Mutating a nanobody against a Vibrio phage tail assembly chaperone-like protein

The surface this nanobody covers is a helical face bearing both charged and nonpolar side chains, next to a largely hydrophobic loop. It belongs to a phage tail assembly chaperone-like domain-containing protein from Vibrio.

Target sequence: MNKMIKNWIYNGIHLMNFPVSNTDDGGRKMNKSLSPEFLTAAYQEERWSEVRAERDALIAATNSIYMRHSREIRSGKIVDDVDNRTTLSSSDLTKLDSYVQTLADIPQQFSDPDAVVLPPFPEF

Starting nanobody: QLQLVESGGGLVQAGGSMRLSCAASRNDNFNRMGWHRQAPGKQRELVAKIIYPATNYADSVKGRFTISRDNTKNTVYLQMNSLKVEDTAVYYCAASNRFGSFDYWGQGTQVTVSS

Structures and binding effects alike are computed, with a model's scoring standing in for measurement. Residues are numbered sequentially along each chain, not by an antibody scheme. Every mutation is in the binder, and each trial is compared with the running best.

What does F30P do in CDR1? Predicted affinity is about the same, so the starting design stays. Neither side chain touches the target steadily, and shifts elsewhere, including a new salt bridge from binder Arg98 to target Asp114, bring no net gain.

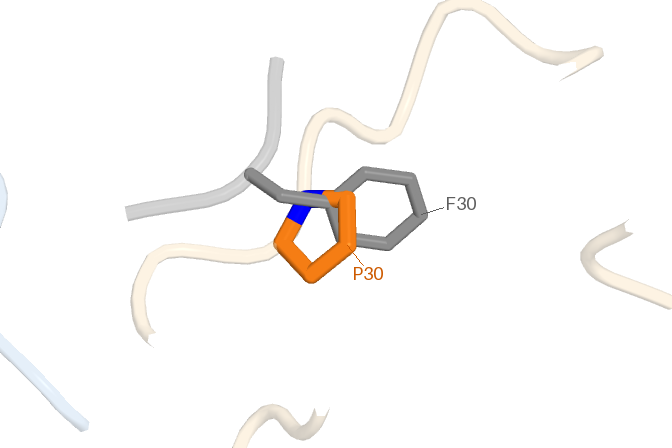
F30P, with no target residue near enough to draw; close-ups show old side chains gray, new ones orange and target residues blue. Here and below, any dashes link polar atoms that lie close in one sampled model; only those that persist from model to model count as bonds in the text.

How does R98S fare in CDR3? It is predicted to bind worse and is dropped. Arginine grazes target Asp114, Val116 and Leu118, while serine no longer reaches the aspartate. Losing a positive charge near that acid may be the cost, along with some packing lost elsewhere.

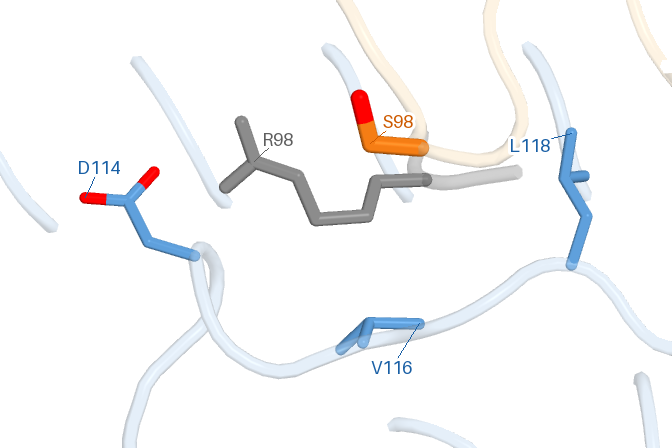
R98S beside target Asp114, Val116 and Leu118.

What about S101Y, further along CDR3? Predicted affinity increases, and this becomes the running best. Serine has no lasting contact, whereas tyrosine hydrogen-bonds to target Tyr43 and rests against Arg47. The ring probably supplies both packing surface and the reach its hydroxyl needs.

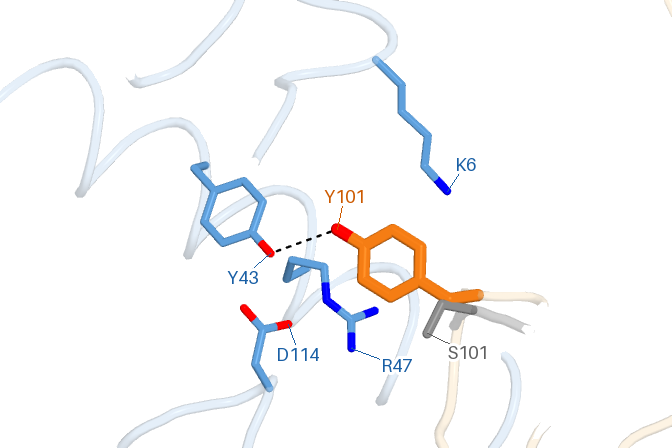
S101Y with target Lys6, Tyr43, Arg47 and Asp114.

What happens with P53V in CDR2 plus F99P in CDR3? The score hardly moves, and neither is kept. Valine retains target Phe121 but loses Ala61. Binder Phe99 spreads across target Val51, Glu54, Arg55, Leu58, Ile106, Val116 and Leu118, while proline packs against only Val51 and Leu118. New contacts from binder Tyr52 to target Leu58 and Leu118 may compensate.

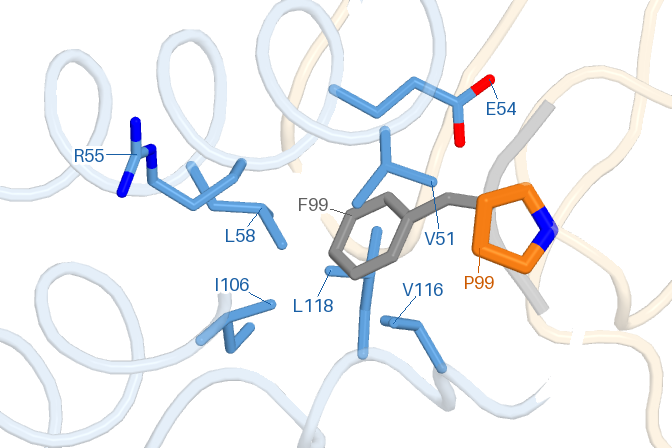
F99P among target Val51, Glu54, Arg55, Leu58, Ile106, Val116 and Leu118.

And N97L with G100D, both in CDR3? The pair is predicted to destabilize the complex greatly and is discarded. Beforehand, backbone hydrogen bonds join binder Asn97 to target Leu118, and binder Gly100 to target Lys6 and Glu54. The variant cannot be placed reliably. Nearby target acids might repel the aspartate, but neither mutation is tested alone.

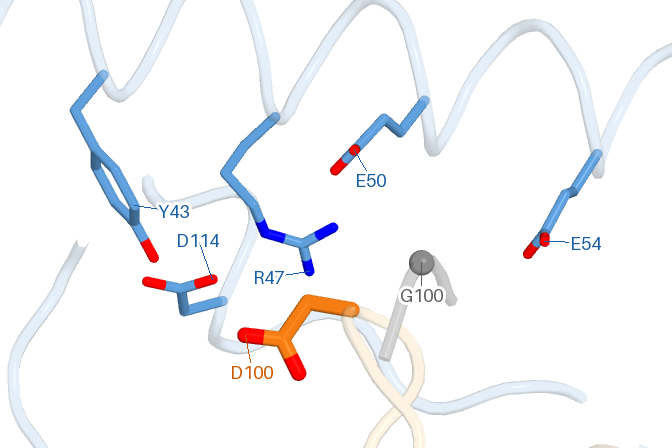
G100D laid onto the earlier design's pose, near target Tyr43, Arg47, Glu50, Glu54 and Asp114.

What would you expect from I51D in CDR2? Predicted affinity decreases sharply, so isoleucine stays. It nestles against target Glu54, Leu58 and Leu118. The variant has no trustworthy modelled arrangement, but a carboxylate would plausibly be unwelcome between leucines and another acid.

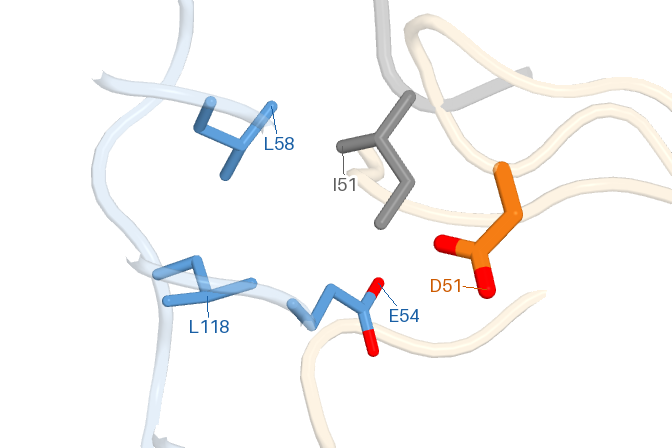
I51D with target Glu54, Leu58 and Leu118.

What if F99P comes with A54V in CDR2? This pair is superior by the score, and both carry forward. Valine covers target Ala57 and Leu58 as alanine does, perhaps more snugly. Proline packs less widely than phenylalanine but keeps the backbone hydrogen bond to target Arg47 and may stiffen the loop. Other binder residues lose contacts with target Leu118, so contacts do not readily explain the gain, and neither mutation earns sole credit.

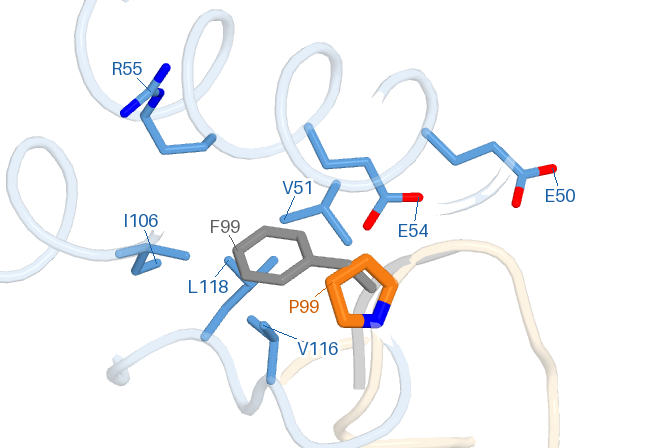
F99P amid target Glu50, Val51, Glu54, Arg55, Ile106, Val116 and Leu118.

Where do N56F in CDR2 and N97V in CDR3 take us? The variant is inferior by the score and is set aside. Phenylalanine adds packing against target Glu54 and Ala57, but valine only brushes target Val117, where asparagine sits closely. Binder Gly100 also loses its hydrogen bond to target Glu54. These losses may outweigh the added surface.

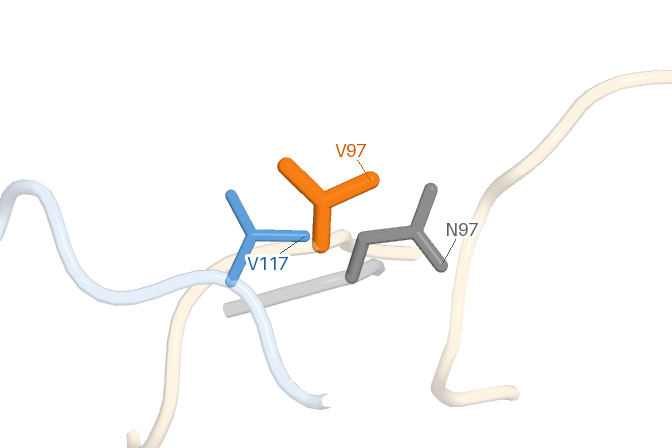
N97V next to target Val117.

How about P99L with Y101S in CDR3? Predicted affinity decreases, and the running best stands. Leucine keeps proline's partners, but serine gives up tyrosine's hydrogen bond to target Tyr43 and its packing against Lys6 and Arg47. That reverses an earlier gain and is a likely cause, though leucine may contribute.

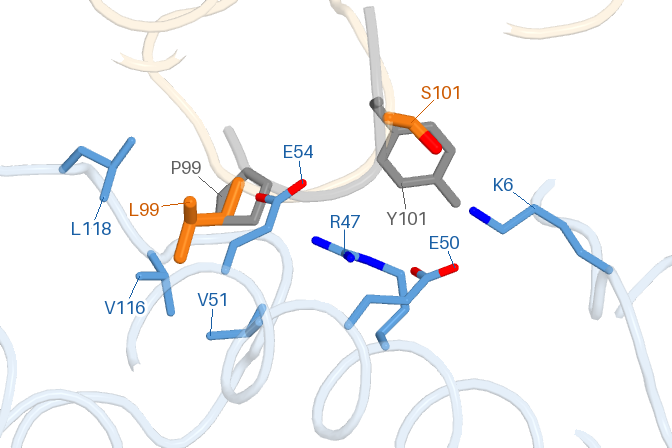
P99L and Y101S with target Lys6, Arg47, Val51, Val116 and Leu118.

What follows from I51V in CDR2? Predicted binding is essentially unchanged, and isoleucine remains. The shorter valine holds target Leu58 but lets go of Glu54, which binder Pro99 now touches. A smaller hydrophobic side chain seems tolerable.

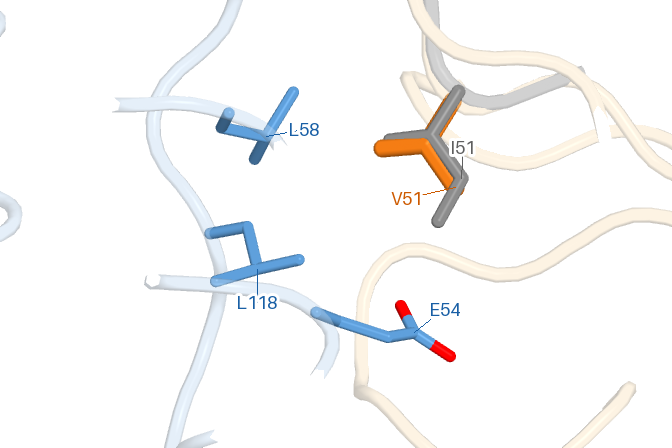
I51V beside target Glu54, Leu58 and Leu118.

And N31V in CDR1? It is predicted to stabilize the complex and joins the running best. Asparagine hydrogen-bonds to the backbone of target Leu118 and touches Pro120, whereas valine packs against both. Binder Arg32, Ile51 and Asn97 also regain contact with target Leu118. A nonpolar side chain appears to suit this hydrophobic loop.

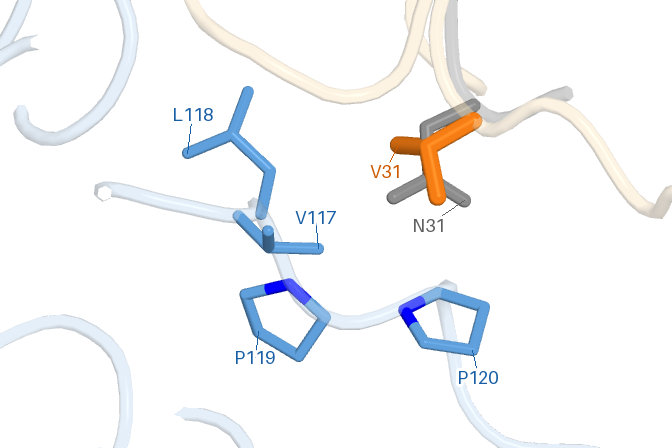
N31V alongside target Val117, Leu118, Pro119 and Pro120.

What does P99R do in CDR3? The design is predicted to bind far worse, so proline stays. Arginine makes a backbone hydrogen bond with target Val116, but loses proline's bond to Arg47 and its packing against Val51, Val116 and Leu118. A long, charged side chain probably fits this greasy patch poorly.

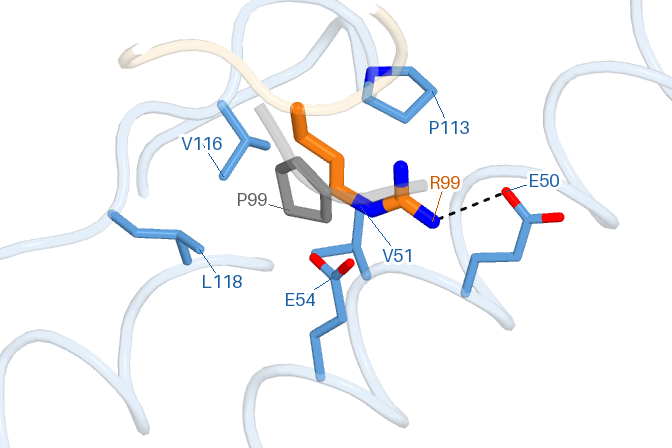
P99R near target Glu50, Val51, Glu54, Pro113, Val116 and Leu118.

How do Y52F in CDR2 and G100S in CDR3 compare? They roughly tie the running best by the score and are not adopted. Phenylalanine meets target Phe121 as tyrosine does, suggesting the hydroxyl is dispensable. Serine keeps glycine's hydrogen bond to target Lys6 and swaps the one to Glu54 for one to Glu50, perhaps an even trade.

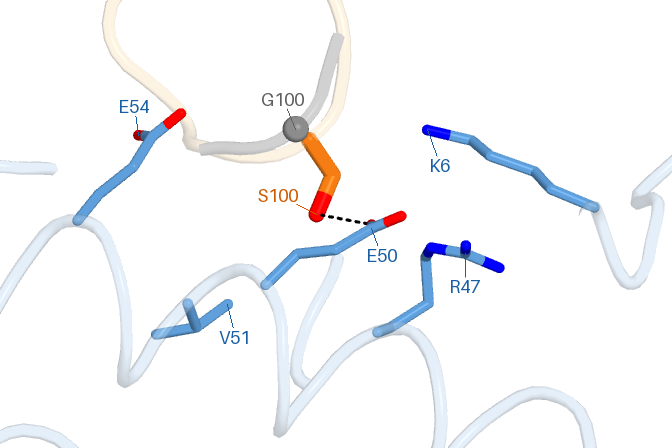
G100S with target Lys6, Arg47, Glu50, Val51 and Glu54.

What of R32N in CDR1 with Y52V in CDR2? Predicted affinity decreases steeply, and both are dropped. Valine still touches target Phe121, but asparagine loses arginine's salt bridge to target Glu54 and its contact with Leu118. Binder Gly100 loses its hydrogen bonds too. The missing salt bridge is a plausible cause, though the pairing leaves that unproven.

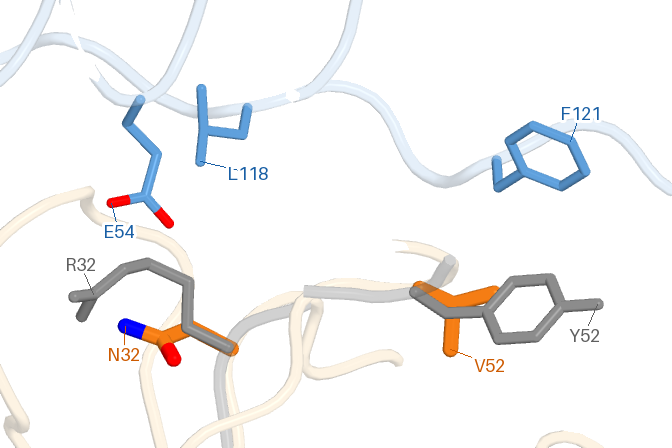
R32N and Y52V with target Glu54, Leu118 and Phe121.

What does N97V do alone in CDR3? Predicted affinity holds about level, and asparagine stays. Packing against target Val117 replaces the backbone hydrogen bond with Leu118. This hints that the earlier loss with N56F arises from that mutation or the combination, although the running best has since changed.

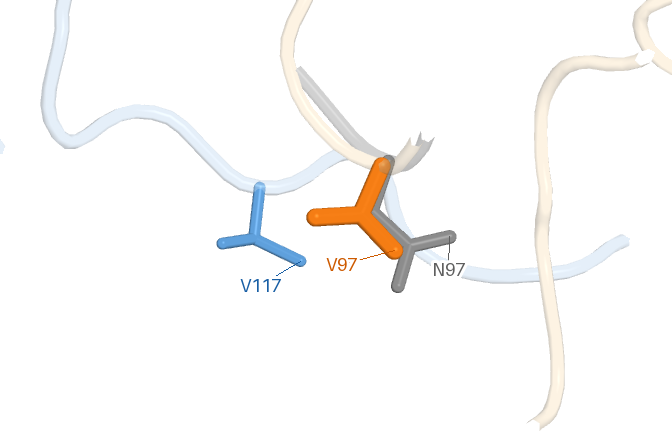
N97V beside target Val117.

And P99L with Y101S, now that the binder carries Val31? The pair is far inferior by the score and is rejected. Serine has none of tyrosine's contacts. This time leucine also loses the backbone hydrogen bond to target Arg47 and trades Val116 for Glu54, which may explain the larger drop.

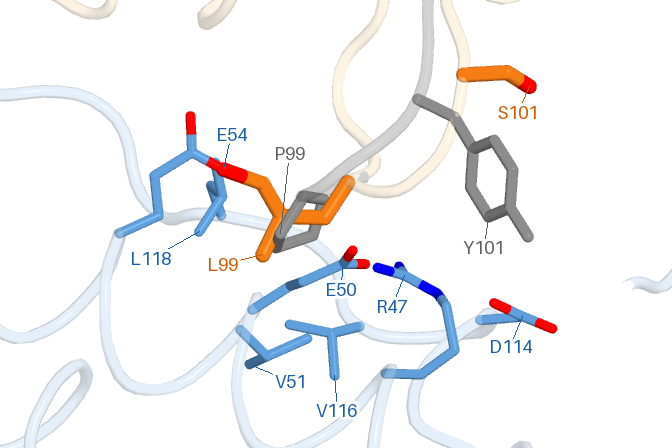
P99L and Y101S near target Arg47, Glu50, Val51, Glu54, Asp114, Val116 and Leu118.

The best design overall carries N31V, A54V, F99P and S101Y. It is predicted to bind far better than the start, with a confidently modelled interface.

Final sequence: QLQLVESGGGLVQAGGSMRLSCAASRNDNFVRMGWHRQAPGKQRELVAKIIYPVTNYADSVKGRFTISRDNTKNTVYLQMNSLKVEDTAVYYCAASNRPGYFDYWGQGTQVTVSS

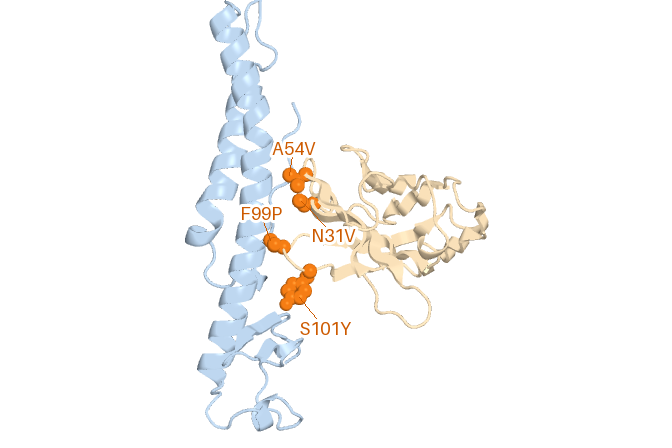
The final complex, with the target pale blue, the binder pale orange and side chains that differ from the start as orange spheres.

So what does this target want? The predictions favor nonpolar binder side chains over its hydrophobic surface: Val31 against target Leu118 and Pro120, isoleucine or valine at binder position 51 against target Leu58, and binder Val54 and Pro99, which gain as a pair. Tyrosine or phenylalanine at binder position 52 can cover target Phe121. They also favor binder Tyr101 reaching target Tyr43 and Arg47, and positive charges facing the acids, with binder Arg32 and Lys49 at target Glu54 and binder Arg98 at target Asp114, though Lys49 is never varied. Small glycine or serine appears acceptable at binder position 100.

The predictions argue against aspartate at binder position 51, arginine at 99, and serine at 98 or 101. Less certainly, because the evidence comes from paired mutations, they discourage phenylalanine at 56, an acid at 100, and giving up Arg32.